A minibinder against a UspA domain-containing protein

The target was a UspA domain-containing protein from Thermodesulfobacteriota, possibly one domain of a longer chain. Its binding site consisted of one face of a helix and the edge of the neighbouring strand.

Target sequence: MYKKVLLPVSGKKHGERAHQALKHALGLCSGEIILLHVTEPLSQIVGGEAHTELKREEAAKGLTLLCPLIEILEKDGVSFHTRVEEGTPAETIVRVADEENADLIVMFTDGRDGLGDLLIGSITERVLRNTDTPLLAVRH

Starting binder, 91 residues: SREEALEMVVEEIVQLIVDLHEQFFEHGTFTSRAIAALYEELREKARKHELDEEEVLEGVLALAEKELAGDPNALAFARQMVRIFMHRARQ

Co-folded model of the target and the binder:
Amino acid sequence: MYKKVLLPVSGKKHGERAHQALKHALGLCSGEIILLHVTEPLSQIVGGEAHTELKREEAAKGLTLLCPLIEILEKDGVSFHTRVEEGTPAETIVRVADEENADLIVMFTDGRDGLGDLLIGSITERVLRNTDTPLLAVRH
Amino acid sequence: SREEALEMVVEEIVQLIVDLHEQFFEHGTFTSRAIAALYEELREKARKHELDEEEVLEGVLALAEKELAGDPNALAFARQMVRIFMHRARQ
């Protein structure tokens, strides 16, 4: 069993797939689950107070995205915390895993049908290449 | 009056929910412990004024729908907290 499991819930493919990744994380975690959502960086042409407000809006939307998963964790009595971070997905996932001292990363990979450009997906592959933390890639 | 106490507690709980939502932006994290602490505040305020927890939560939802209509994310968060707390109150 792992004591601190990082569960990224990000990108374009969330919802039902996030629930499946959460089920795997719950089965493997004896401690805390870290729910991470990564938002895309804001455009360079937005600055000052407008930039701050857009950043807060994206973080708030990210927290709302996590709400269904939070509901499951609360119902099951599982310790957790959330992080909503701005940045490039793979780099941010690797950074947060290090900061949190996560001992497992559980990621959903969404390439089962047409398989897209890659079998696993470029974000998962980049995380795998750039972390020493064990990674479980969940696919269908 | 009982009605005045209910309105006061409802207003206080909505503000605590809004404060929790804002703390996420300030501290970068939102924890299961913070949710539990907020629910305990609701229980204590309801007990202190001899109010029913479900009635308080119904009031909290109604006030949040009105006061937070201009902030969809805060409203969605408030709805989520009410759902979590209603589940606990019925246990």

On the target, the helical part of the site ran from Arg56 to Lys75 and the strand from Phe80 to Val84. The starting binder laid a short strand along that edge, with its first, second and fourth helices covering the surface nearby. Each variant was made from the incumbent, the best design so far, and compared with it. All structures and binding outcomes here were computed, not measured.

The first variant was Phe25Val+Ser32Lys. Phe25, in the binder's first helix, rested on target Arg56, Ala59 and Ala60, while Ser32, in its second, lay against target Phe80 and hydrogen-bonded to its backbone. The pair was predicted to be tolerated, without a gain, and was not kept. Val25 still met Arg56 and Ala60; Lys32 still touched Phe80 but bonded instead to the backbone of target Gly77. New hydrogen bonds joined binder Gly28 to target Val84 and binder Asn73 to target Thr64, so gains and losses may have cancelled.

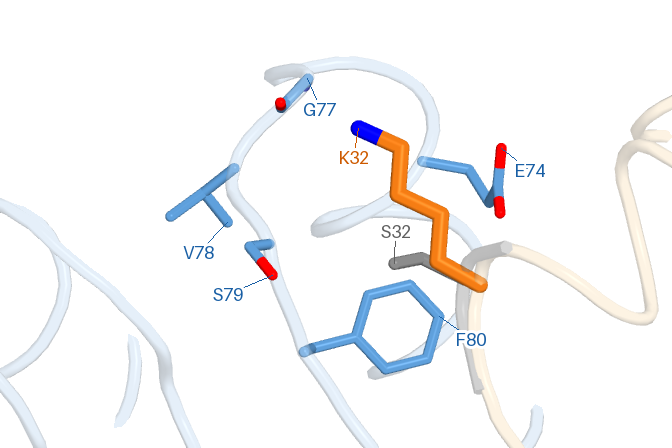
Ser32Lys near target Gly77 and Phe80, with the old side chain gray, the new one orange and target residues blue. In every panel, a dashed line is a polar contact in that particular model; the text goes by what most predictions agree on, which may be fewer bonds.

Glu22Val replaced a first-helix glutamate that formed a salt bridge with target Arg56. Computed binding went down, and the variant had no reliable placement on the target. Losing the charge pair may have mattered, as may valine's poorer fit to a helix.

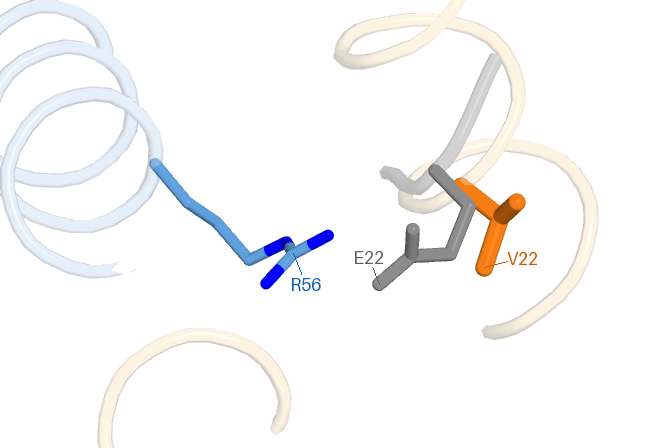
Glu22Val beside target Arg56.

Phe30Tyr added a hydroxyl to a ring on the binder's strand. Phe30 lay against target Leu63, Ile70 and Thr82, and its backbone paired with that of Thr82. The edit was predicted to be severely damaging. There was no trustworthy complex to inspect, but a hydroxyl would plausibly be crowded, or lack a partner, in this largely nonpolar spot.

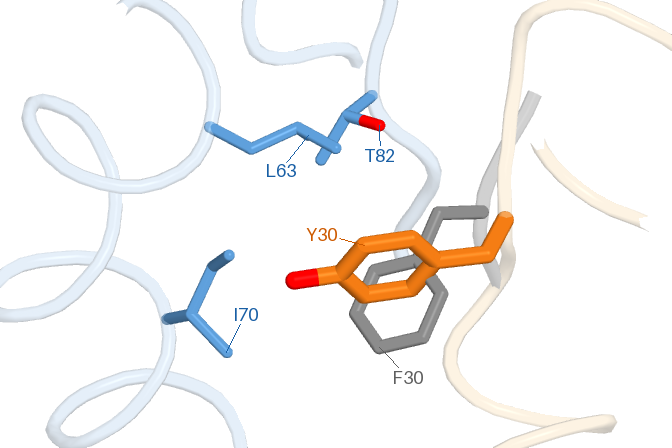
Phe30Tyr with target Leu63, Ile70 and Thr82.

Phe77Ile+Arg83Asn altered the binder's fourth helix, where Phe77 touched target Leu63 and Arg83 made a salt bridge to target Glu71. This variant was expected to be a weaker binder, and its position was uncertain. Both side chains became shorter and one lost its charge, so either edit could have been responsible.

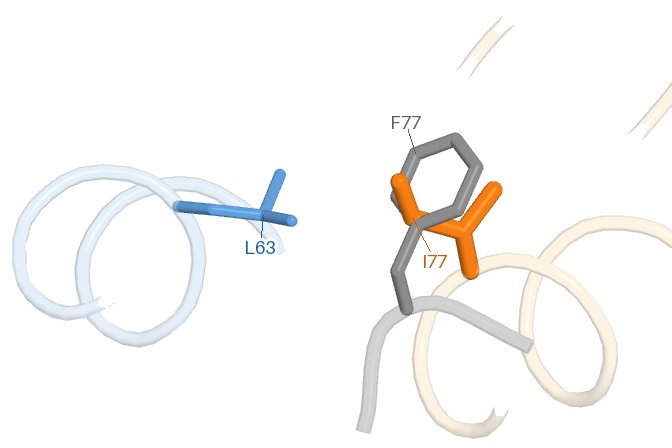
Phe77Ile beside target Leu63.

Phe24Met put a flexible chain in place of a first-helix ring that contacted target Ala59, Leu63 and Val84. The exchange was predicted to be damaging, leaving the starting design as incumbent. No dependable model emerged; perhaps methionine gave up the ring's packing while retaining much of its bulk.

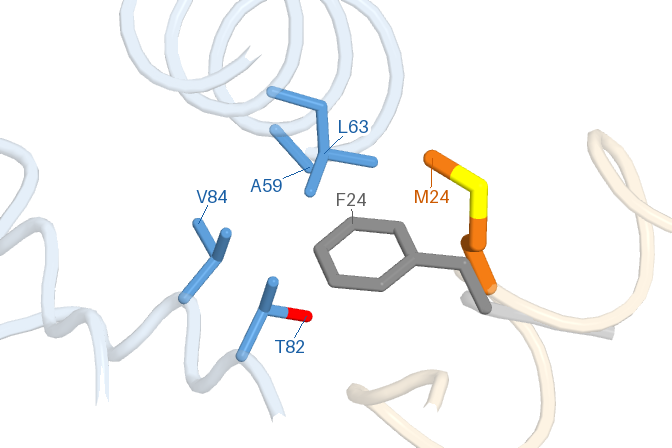
Phe24Met with target Ala59, Leu63 and Val84.

Phe30Pro+Ala76Leu changed the binder's strand residue paired with target Thr82, along with a fourth-helix alanine that grazed target Thr64. Computed binding went down sharply, with no convincing placement. Proline lacks the backbone NH used in strand pairing, which made it the likelier culprit, although the leucine was not tested alone.

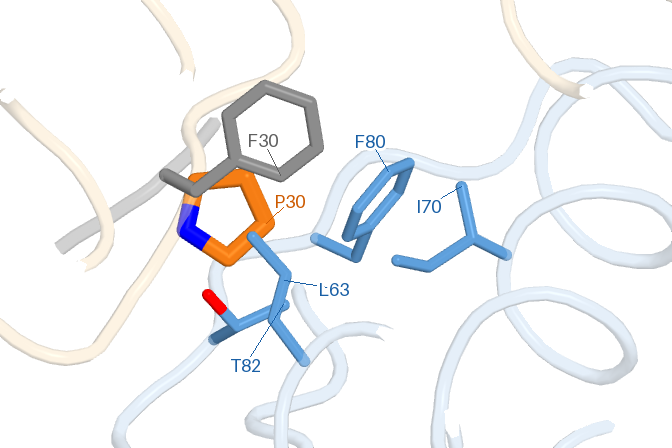
Phe30Pro laid onto the earlier design's pose, with target Leu63, Ile70, Phe80 and Thr82.

Phe24Ser substituted a small polar residue for the binder ring that lay on target Ala59, Leu63 and Val84. It was predicted to be highly advantageous, and this variant became the incumbent. Ser24 only brushed Leu63, but binder Glu26 gained a salt bridge with target Arg56, and binder Gly28 gained a backbone hydrogen bond with Val84. Removing bulk probably let the neighbouring chain settle and extend the strand pairing, something methionine may have been too large to allow.

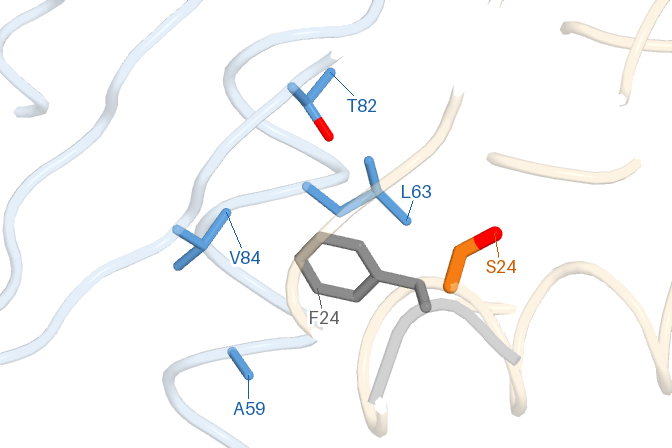
Phe24Ser with target Ala59, Leu63 and Val84.

With Ser24 in place, Glu26Tyr+Thr31Tyr replaced the binder glutamate paired with target Arg56 and a strand threonine resting on target His81. The result was expected to be a much weaker binder and could not be placed reliably. Either the lost charge or the difficulty of housing two large rings could have accounted for this.

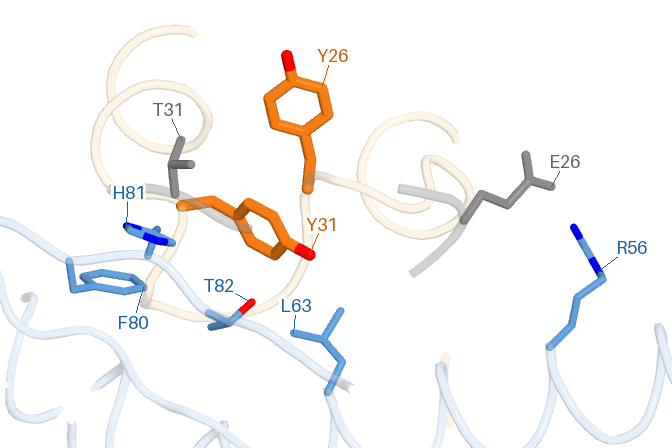
Glu26Tyr+Thr31Tyr laid onto the earlier design's pose, near target Arg56 and His81.

Ala76Tyr enlarged the binder alanine that just reached target Thr64. Computed binding dropped steeply. No credible complex showed why, but there may have been too little room for a long, rigid ring against the target helix.

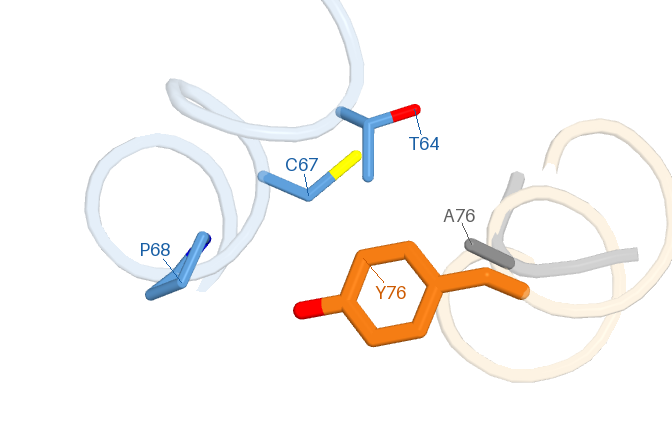
Ala76Tyr with target Thr64, Cys67 and Pro68.

Ser24Ala+Phe30Leu changed two binder residues near target Leu63: the serine skimmed it, while the phenylalanine lay against it and target Ile70 and Thr82. Computed binding went up, and both edits were carried forward. Ala24 remained a marginal contact. Leu30 kept Leu63 and the hydrogen bonds to Thr82 but no longer reached Ile70, and binder Ile35 and Phe77 lost contact with target Phe80 and Leu63, respectively. These contacts did not explain the gain. Alanine's preference for helices or an easier fit for leucine might have helped, but neither edit was isolated.

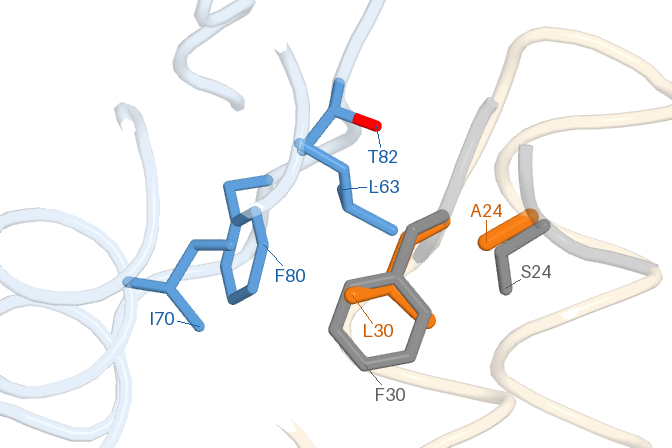
Ser24Ala+Phe30Leu with target Leu63, Ile70, Phe80 and Thr82.

Glu26Tyr was then made alone, removing the binder's salt bridge to target Arg56. It was predicted to be very damaging. The modelled binder adopted a different pose, with Tyr26 against target Ser10, Gly11 and His37 and hydrogen-bonded to His37 and the backbone of Val38. Those contacts more likely reflected disruption of the original arrangement than a useful second site.

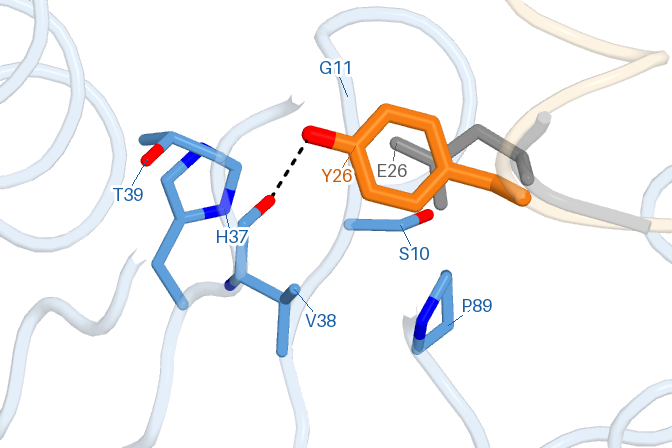
Glu26Tyr with the old binder laid onto the new pose, near target Ser10, Gly11, His37 and Val38.

Ile35Gln made a polar residue of a second-helix isoleucine that leaned on target Glu74. A far weaker binder was expected, and its pose was unresolved. Glutamate has a nonpolar stem beneath its charge, and isoleucine probably covered that surface better than an amide could; it may also have supported the binder's own fold.

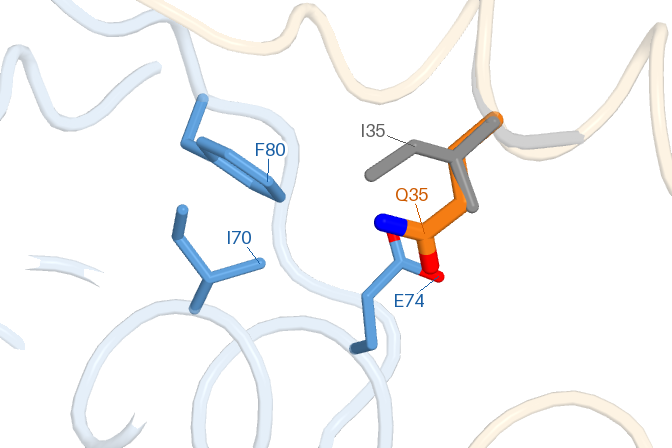
Ile35Gln laid onto the earlier design's pose, with target Ile70, Glu74 and Phe80.

His21Arg+Glu26Pro fell in the binder's first helix, where His21 lightly touched target Leu63 and Glu26 paired with target Arg56. Computed binding went down a long way, leaving no dependable contacts. Proline could have distorted the helix end, and adding a positive charge while removing a negative one could have been unfavourable near Arg56.

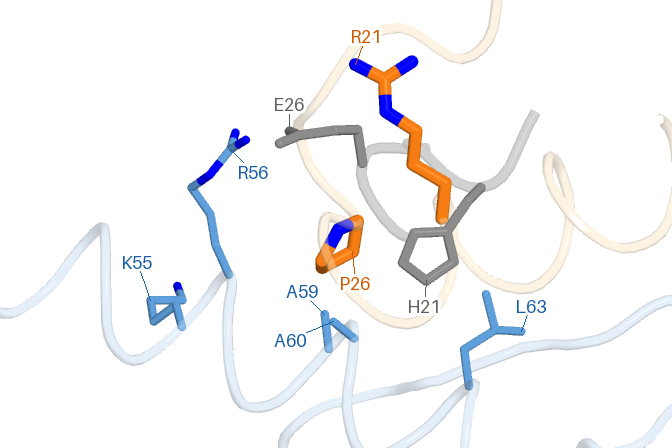
His21Arg+Glu26Pro laid onto the earlier design's pose, near target Arg56 and Leu63.

Phe25Val, this time alone, trimmed a binder ring that now sat on target Ala59 and Ala60. The edit was predicted to be advantageous and joined Ala24 and Leu30 in the incumbent. Val25 lay against target Arg56 and Ala60, and binder Phe77 regained target Leu63, suggesting that a compact side chain seated the helices better. Binder Glu26 lost its salt bridge, so that pairing was apparently dispensable here. The earlier neutral result with Val25 had involved both Lys32 and different residues at positions 24 and 30, any of which might have hidden a benefit.

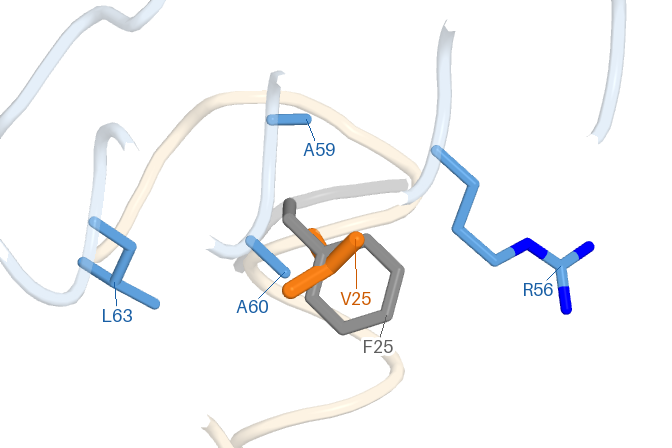
Phe25Val with target Arg56, Ala59 and Ala60.

Arg88Lys exchanged positive residues where the binder's fourth helix formed a salt bridge with target Glu74. It was predicted to be tolerated, and the incumbent stayed. Lysine preserved the bridge, suggesting that either charged group could serve.

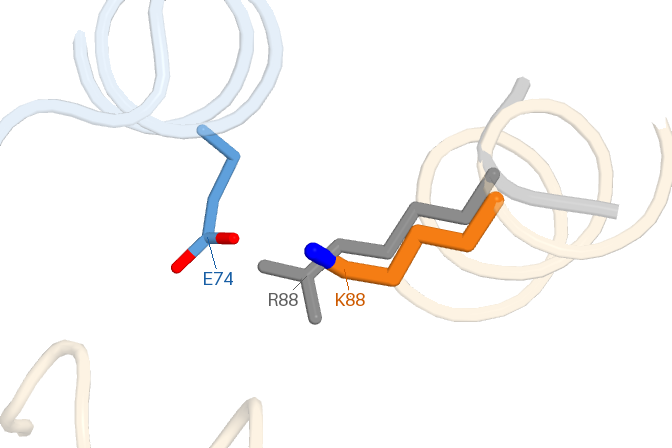
Arg88Lys beside target Glu74.

Ala76Ile put a branched side chain on the binder position that scarcely met target Thr64. Computed binding was essentially unchanged, so alanine was retained. Ile76 made fuller contact with Thr64 without evident benefit. The position seemed to have room for moderate bulk, although tyrosine had fared badly in an earlier incumbent.

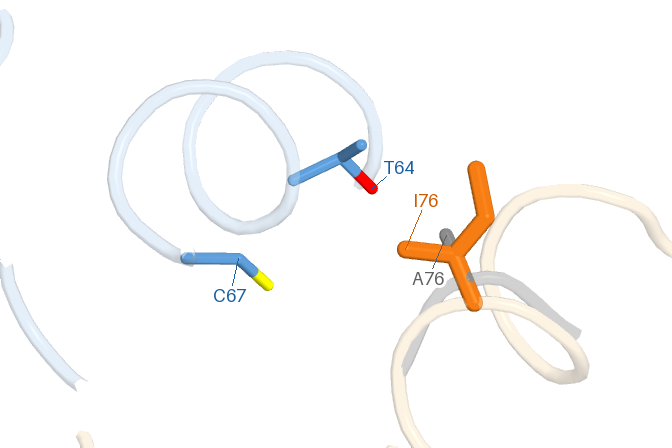
Ala76Ile with target Thr64 and Cys67.

Leu30Gln+Ile84His replaced two hydrophobic binder residues: Leu30 touched target Leu63 and paired with Thr82, and Ile84 rested on target Glu74. Together the edits were predicted to be strongly damaging, and no reliable pose remained. A polar group at position 30 would plausibly be costly, in keeping with the tyrosine result, but the histidine may have contributed too.

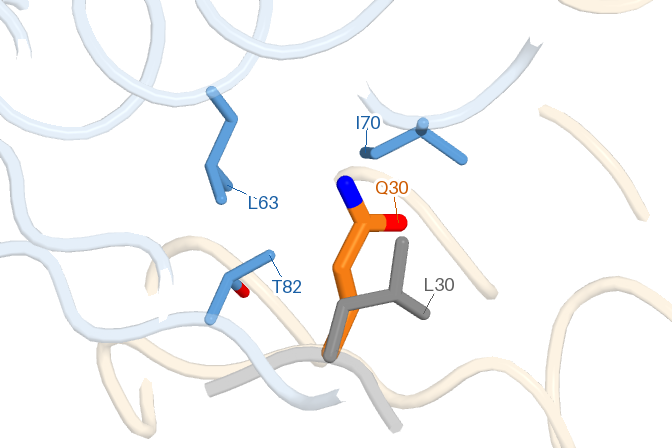
Leu30Gln with target Leu63, Ile70 and Thr82.

Val25Met+Arg83Asn changed the binder valine lying on target Arg56 and Ala60 and the binder arginine bridged to target Glu71. The variant was expected to be a weaker binder and was dropped. Met25 touched target Ala59 and Ala60, Asn83 offered Glu71 only a hydrogen bond, and binder Glu22 recovered its salt bridge to Arg56. Both variants containing Asn83 lost ground, hinting that the charge mattered, though each carried another edit.

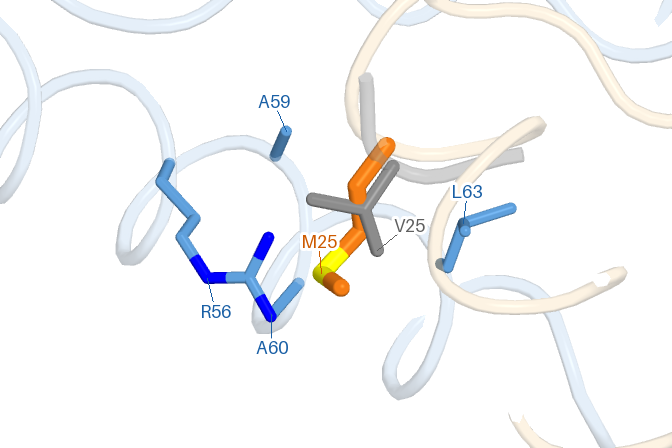
Val25Met with target Arg56, Ala59 and Ala60.

The best design overall was therefore Phe24Ala+Phe25Val+Phe30Leu relative to the start. It was expected to be a much stronger binder, and its interface was modelled with confidence.

Final sequence: SREEALEMVVEEIVQLIVDLHEQAVEHGTLTSRAIAALYEELREKARKHELDEEEVLEGVLALAEKELAGDPNALAFARQMVRIFMHRARQ

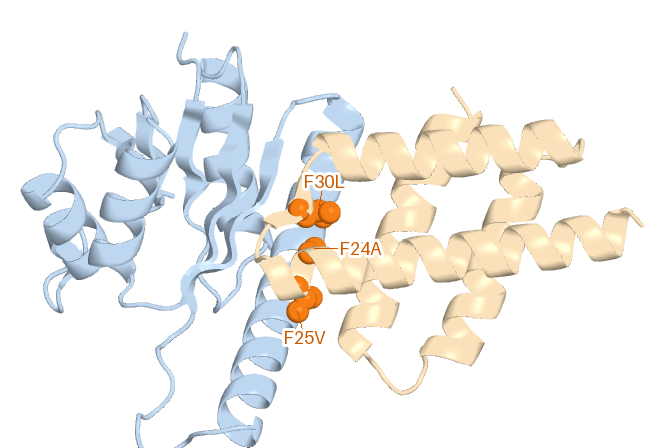
The whole final complex, with the target pale blue, the binder pale orange and side chains that differ from the start as orange spheres.

Against this target, the predictions favoured backbone pairing along the exposed strand, with binder Gly28, Leu30 and Ser32 bonded to target Val84, Thr82 and Phe80. Around that pairing they preferred modest side chains on the binder: alanine or serine at 24, valine at 25, and a nonpolar residue at 30 facing target Leu63, leucine in the best design. Along the target helix, the favoured design set binder Phe77 on Leu63 and binder Ile35 and Ile84 on Glu74, with positive residues at binder positions 83 and 88 meeting target Glu71 and Glu74. Arginine and lysine served about equally at 88.

The predictions disfavoured bulk at binder position 24, tyrosine at 26, 30 or 76, glutamine at 35 and valine at 22. They supported keeping the glutamates at 22 and 26, even though neither formed a salt bridge in the final model. Proline at 26 or 30, glutamine at 30 and loss of the charge at 83 also looked best avoided, though that evidence came only from combined edits.